The target is an acyl-CoA thioester hydrolase from Bacteroidota.

Target sequence: MDFSEYKLSLELRIDWSDLDMYQHVNNLTFIRFLQSGRVNFWEATGLGVLYEKTNRGPMLVSTHCDFKKSLQYPGKAIVKTKLAYLKNSSFGLDHLILNENNEICAEGRDVAVCYDFNTENTYAIPEDLREIMSRY

Starting minibinder sequence: HARAVERREILGFDVEIVADEVESDDPDARAFDVRISATEIADPSDRGVMRARLHRFPNGDIRLFRMHQEDDYFEAFAAALRRAFAIVAGMS

The two are predicted to dock like this:
Amino acid sequence: MDFSEYKLSLELRIDWSDLDMYQHVNNLTFIRFLQSGRVNFWEATGLGVLYEKTNRGPMLVSTHCDFKKSLQYPGKAIVKTKLAYLKNSSFGLDHLILNENNEICAEGRDVAVCYDFNTENTYAIPEDLREIMSRY
Amino acid sequence: HARAVERREILGFDVEIVADEVESDDPDARAFDVRISATEIADPSDRGVMRARLHRFPNGDIRLFRMHQEDDYFEAFAAALRRAFAIVAGMS
Repeated sequence: MDFSEYKLSLELRIDWSDLDMYQHVNNLTFIRFLQSGRVNFWEATGLGVLYEKTNRGPMLVSTHCDFKKSLQYPGKAIVKTKLAYLKNSSFGLDHLILNENNEICAEGRDVAVCYDFNTENTYAIPEDLREIMSRY
Repeated sequence: HARAVERREILGFDVEIVADEVESDDPDARAFDVRISATEIADPSDRGVMRARLHRFPNGDIRLFRMHQEDDYFEAFAAALRRAFAIVAGMS
């Protein structure tokens, strides 16, 4: 299966502490992996650094996940992330969580806004930031 | 069909967890719609909702099949969802 549209990839190790009593990866671990995927996007685009410096950063509006297959221990999960759309002050991310056979184990969808925590309002995504985000 | 409601404080939020049994497409599992509502105690205008679909199997396994969350309160919702698993496990 071809995942070339997903420009960001993050490999995460599955630890024994991620297992439930039936030796399956806990579903809450999937939620943690999706968070890692969106933080990877923040880091890749500079949204995280901007927040640290200016109190202007991404704010997650909503996230959705469909769970398809279990992950296995020992092993790795691969989180793929792409920009799904880009609006004036909001954007969407699509995520996949893959196993080592590149099978889709979960599908995530985020909606986020560029938010100024000082003014408590959204703000229009600056042109230079839009160009960087559009690469993904 | 079964229903459970629980209120508690989690990580500075007043949380309500509602689990409703729903029709299951899987004949081997009972299905539950879970709604988690959270309101920050220090600032009640900060509110959020998570919805999840859980399936409970005869062997006691509970799996999350769908999740949707509004607002960015991930740790409080993750803790509340763990509590929802325990509630669903105990529903008769």

All structures and binding effects described here are computed predictions, not laboratory measurements.

The first mutant makes the change D61→W on the binder's fifth strand, where D61 sits close to another negative charge, the target's D20. The change is predicted to be tolerated, and the starting sequence remains the best design so far. W61 hydrogen-bonds to target D20 and H24 and rests against Y22 and H24. These contacts look favorable, and they do not explain the lack of a gain.

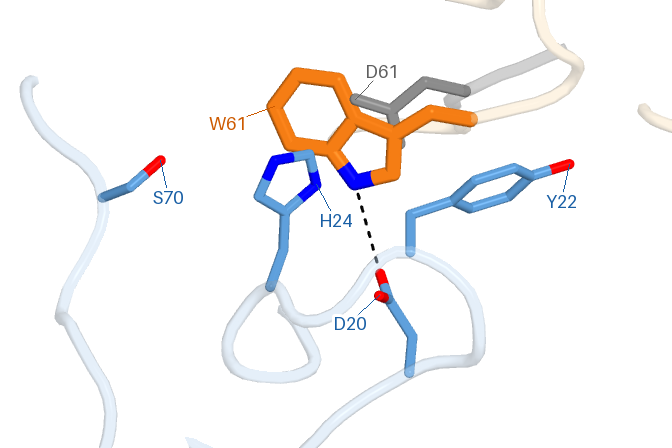
D61→W, with the old side chain in gray, the new one in orange, and target D20, Y22, H24 and S70 in blue. Throughout, dashed lines are the polar contacts of just the one model drawn; the text counts only contacts that most of the models share.

On the same strand, L64→F is paired with R66→V. L64 touches target N27 and F67 and makes a backbone hydrogen bond to N27, while R66 lies against H64 and forms a salt bridge with D66. This mutant is less likely to bind, by the model, and is set aside. It has no reliably modelled position on the target, so crowding by the larger phenylalanine is only one possible cause.

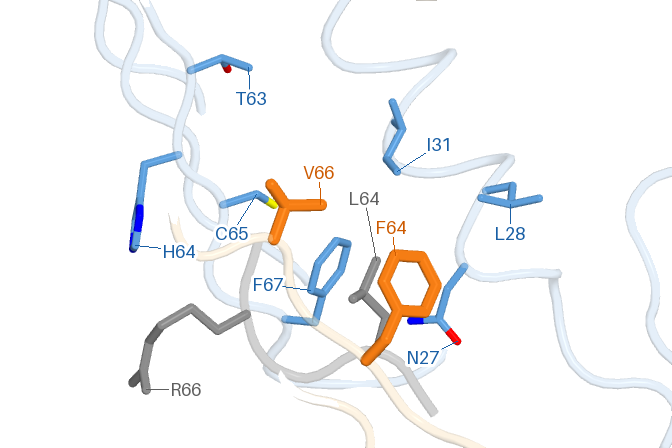
L64→F and R66→V laid onto the earlier design's pose, near target N27, I31, H64 and F67.

Next come Q69→S on the strand and L81→W on the binder's first helix. Q69 pairs backbone to backbone with target T63, and L81 touches target L28. The pair is predicted to be tolerated, but is not kept. Both contacts survive, as one might expect for a backbone bond that needs no particular side chain. Elsewhere, hydrogen bonds to target N27 and V61 disappear, along with binder R82's contact with L28.

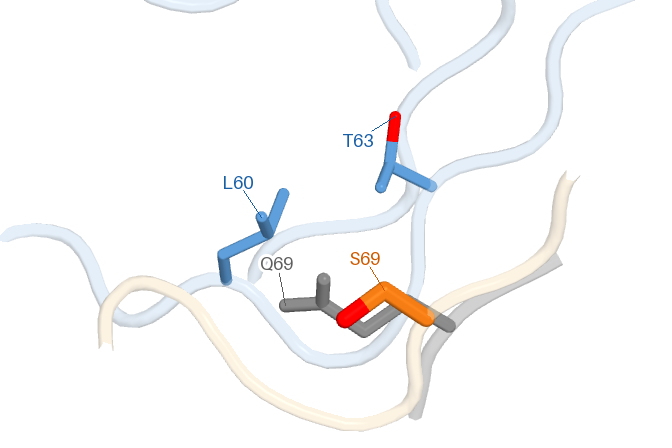
Q69→S beside target L60 and T63.

N59→L alters a binder loop residue that only grazes target Y22. By the model, binding is about as likely as before, so N59 stays. Leucine also makes little contact with Y22, which probably leaves its hydrophobic surface unused.

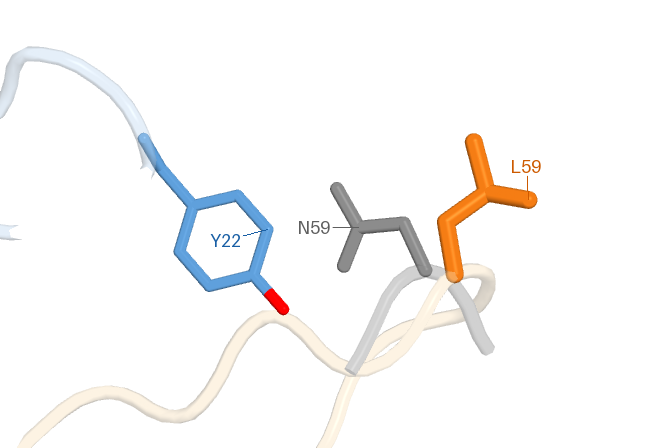
N59→L beside target Y22.

Another mutant combines R66→E and E70→D on the strand. R66 contacts target H64 and D66, whereas E70 just brushes V61 and S62. The combination is predicted to be damaging and is dropped. No dependable bound structure emerges. Glutamate would put a negative charge near target D66, making repulsion plausible, though neither change is tested alone.

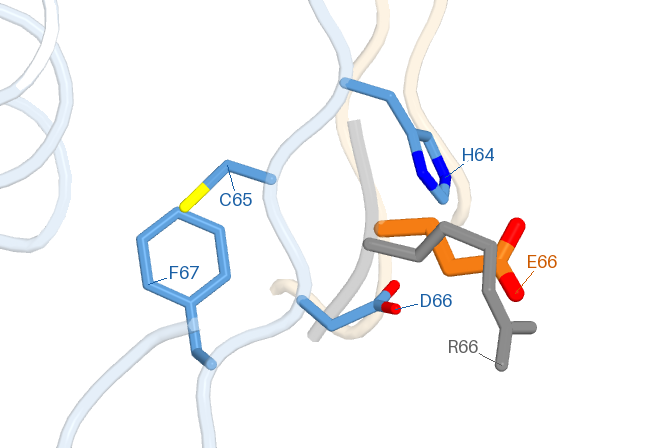
R66→E with target H64, C65, D66 and F67.

R66→M replaces the same salt-bridging arginine, this time alongside M67→Y. Binder M67 touches target I31 and T63 and pairs with the backbone of C65. These changes are predicted to be tolerated and are not carried forward. M66 keeps the H64 contact but loses the salt bridge, Y67 additionally reaches target L34 and F67, and binder H68 engages H64. Either the salt bridge matters little or the added contacts offset its loss.

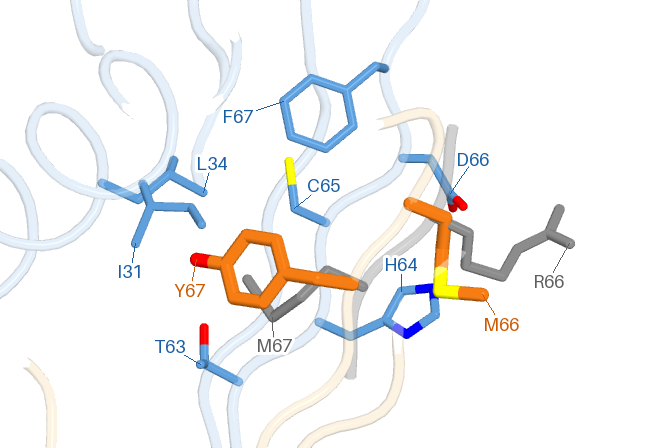
R66→M and M67→Y among target I31, L34 and T63 through F67.

D61→L and L81→I replace the aspartate near target D20 and a helix leucine that touches target L28. The model makes this mutant less likely to bind, and it is discarded. Its placement on the target is uncertain, leaving no contacts to explain the result. Both positions accepted tryptophan in earlier mutants, so size alone seems an unlikely cause.

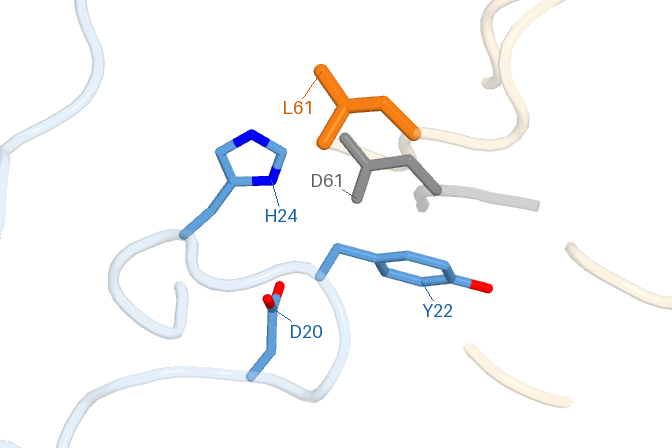
D61→L near target D20, Y22 and H24.

I62→V changes a strand residue with no consistent target contact, and its partner F74→L changes a helix residue lying against target I31, R32 and Q35. Together they are predicted to be tolerated, and the best design so far is unchanged. V62 still has no steady partner, and L74 only skims Q35. This suggests the aromatic ring is dispensable in this setting.

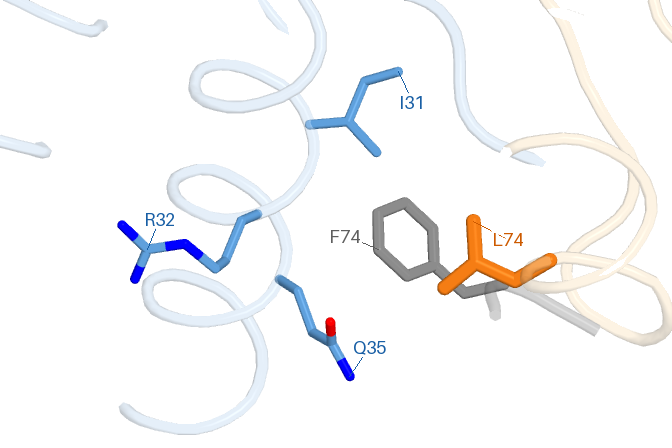
F74→L facing target I31, R32 and Q35.

F74→L appears again, removing the ring from target I31, R32 and Q35, now with N59→W at the edge of target Y22. This pairing is predicted to be damaging and is not kept. The model cannot place it with confidence. Since leucine was tolerated at each position in earlier mutants, suspicion falls on the bulky tryptophan or on the combination.

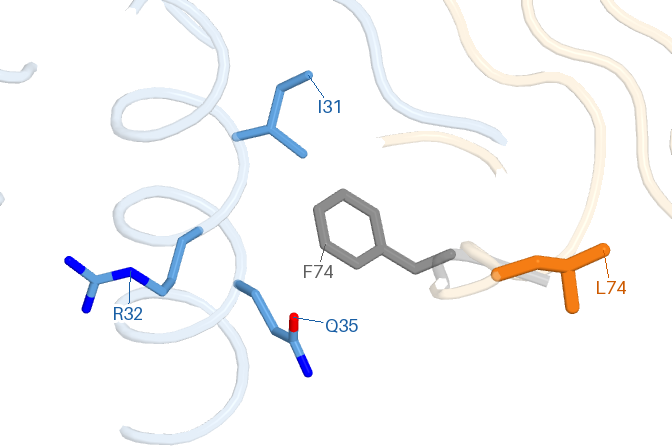
F74→L, from the mutant also carrying N59→W, with target I31, R32 and Q35.

A78→L and F85→E both lie on the binder's first helix. A78 scarcely reaches target L28, and F85 has no lasting contact with the target. The mutant is far more likely to bind, by the model, and becomes the best design so far.

L78 nestles against target L28, I31 and R32, while E85 touches N27 and hydrogen-bonds to it. Other binder residues gain contacts too: N59 with Y22, the I62 backbone with N27, and L64 with I31. Leucine probably fills space that alanine left empty, and glutamate offers the asparagine a polar partner. Because the changes arrive together, their contributions cannot be separated.

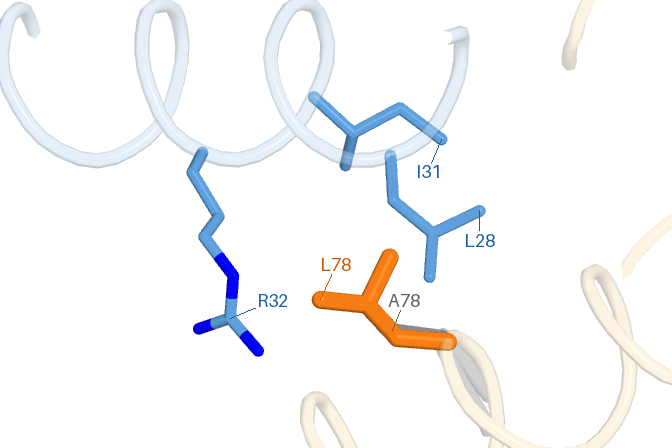
A78→L with target L28, I31 and R32.

With L78 and E85 in place, Q69→S is tried alone. Q69 now rests against target T63 as well as pairing with its backbone. Serine is predicted to be tolerated, but is not adopted. It keeps the backbone bond and loses the packing. Binder M67 gains a hydrogen bond to target H64, while binder D71 and F74 lose contacts with V61 and R32, respectively. Backbone pairing again appears to matter more here than the side chain.

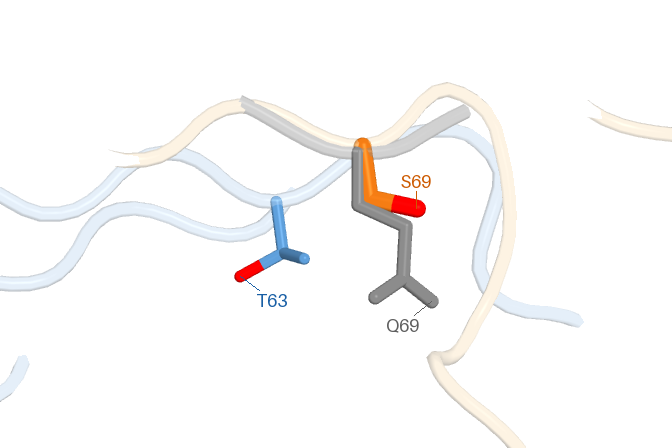
Q69→S next to target T63.

D61→W also returns in this background, where D61 touches target Y22 and bonds to it through the backbone, yet still sits near the negative D20. This time the change is predicted to be advantageous, and it joins the best design so far. W61 lies against Y22 and H24 and hydrogen-bonds to D20. Binder R63 gains bonds to the backbone of target F67 and K68, while binder N59 lets go of Y22.

Aromatic packing and relief of charge repulsion are likely reasons. The same change was neutral earlier, so its value seems to depend on the helix changes.

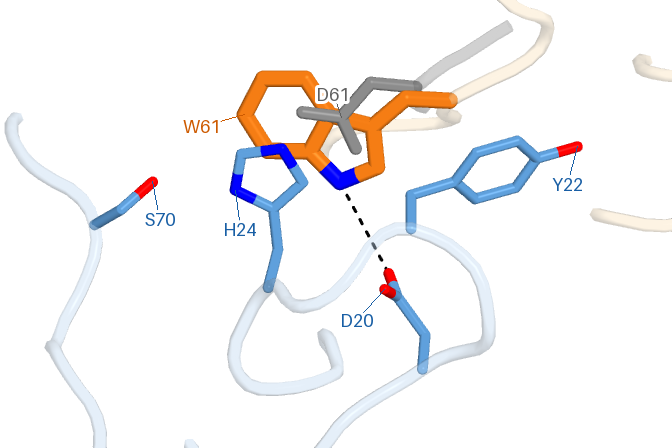
D61→W in the design carrying L78 and E85, with target D20, Y22, H24 and S70.

W61→T removes that ring from target D20, Y22 and H24, while M67→L replaces a methionine touching target I31, T63 and F67. Binding becomes less likely, by the model, so neither is kept. T61 hardly reaches Y22, and L67 loses T63 while holding its other contacts. Hydrogen bonds from binder G60 to Y22 and R63 to F67 also go. Threonine may be too small to cover this loop, although the leucine could contribute.

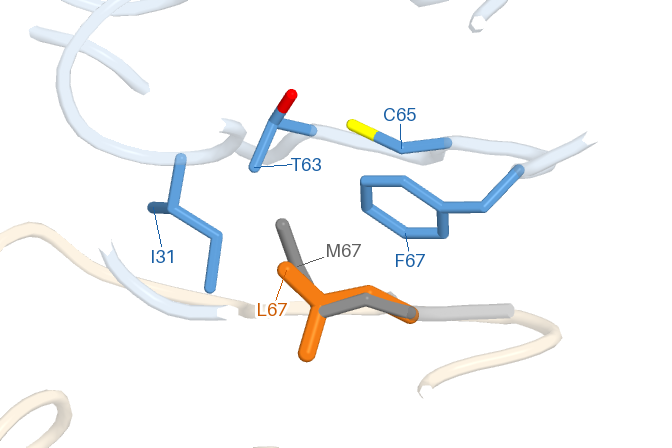
M67→L among target I31, T63, C65 and F67.

The next pair is R63→Y on the strand and R82→W on the helix. R63 hydrogen-bonds to the backbone of target F67 and K68, and R82 leans on target L28. The result is predicted to be severely damaging, and the mutant is set aside. There is no trustworthy bound structure. Tyrosine may fail to replace arginine's hydrogen bonds, or tryptophan may crowd L28.

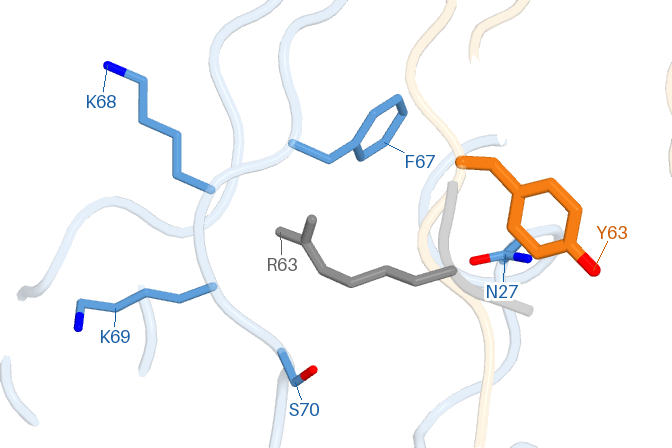
R63→Y laid onto the earlier design's pose, near target N27, F67, K68, K69 and S70.

F65→L comes with R82→E. Binder F65 pairs backbone to backbone with target F67, and R82 touches target L28. This mutant is more likely to bind, by the model, and takes over as the best design so far. Both new residues keep those contacts. Binder M67 gains packing against target C65, but R63 loses its bond to F67, and R66 loses H64 and the D66 salt bridge. The contacts do not readily explain the improvement.

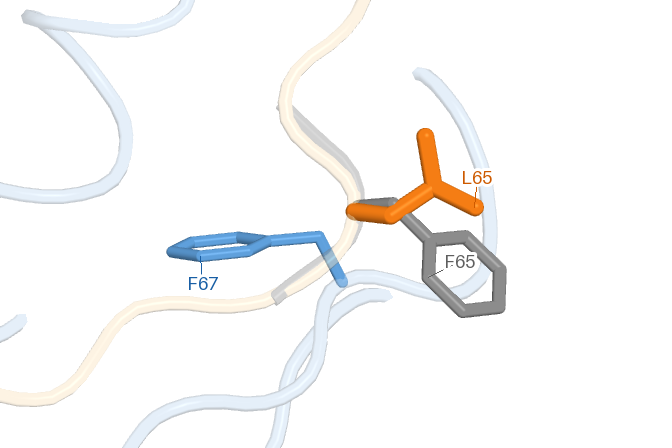
F65→L beside target F67.

W61→N is combined with D72→F. At this point W61 rests on target Y22 and H24, and D72, in a binder loop, touches target L60. The changes are predicted to be damaging and are dropped. N61 retains only Y22, and F72 finds no consistent contact. Binder N59 regains Y22, while H68 loses a bond to the backbone of target T63. Reduced packing at either changed position could be responsible.

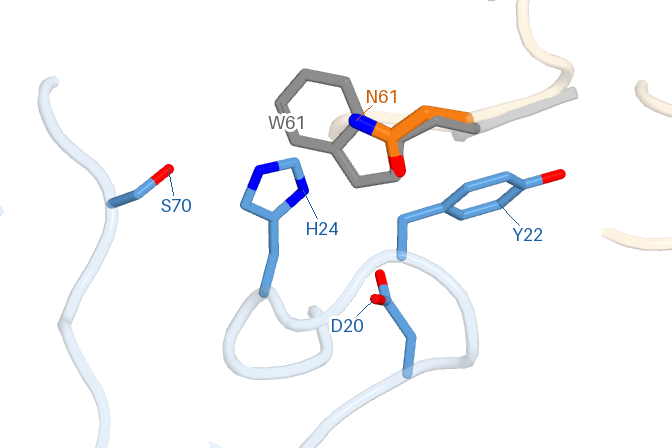
W61→N with target D20, Y22, H24 and S70.

The best design overall carries D61→W, F65→L, A78→L, R82→E and F85→E. By the model, it is far more likely to bind than the starting design, and its interface is predicted with confidence.

Final sequence: HARAVERREILGFDVEIVADEVESDDPDARAFDVRISATEIADPSDRGVMRARLHRFPNGWIRLLRMHQEDDYFEAFLAALERAEAIVAGMS

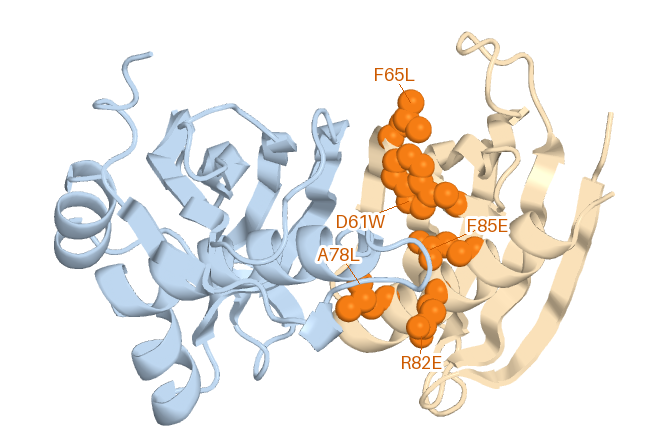
The final complex, with the target in pale blue, the binder in pale orange, and side chains that differ from the start as orange spheres.

For this target, the predictions favor a binder strand running along the target's own, with binder positions 65, 67, 69 and 71 making backbone bonds to target F67, C65, T63 and V61. Side chains have some freedom at 65 and 69, while hydrophobic residues at 64 and 67 cover target I31. Beside the strand, they favor a helix that covers target L28, I31 and R32 using F74, L78 and L81. The largest predicted gain comes from leucine at 78 together with glutamate at 85, a hydrogen-bond partner for target N27. Once those are present, tryptophan at 61 is favored against target Y22 and H24, as is the pairing of binder L65 with E82.

The warnings are less certain, because each comes from a double change. The predictions disfavor mutants with a small polar residue in place of W61, a negative charge at 66 near target D66, or new aromatic rings at binder positions 59, 63, 64, 72 or 82.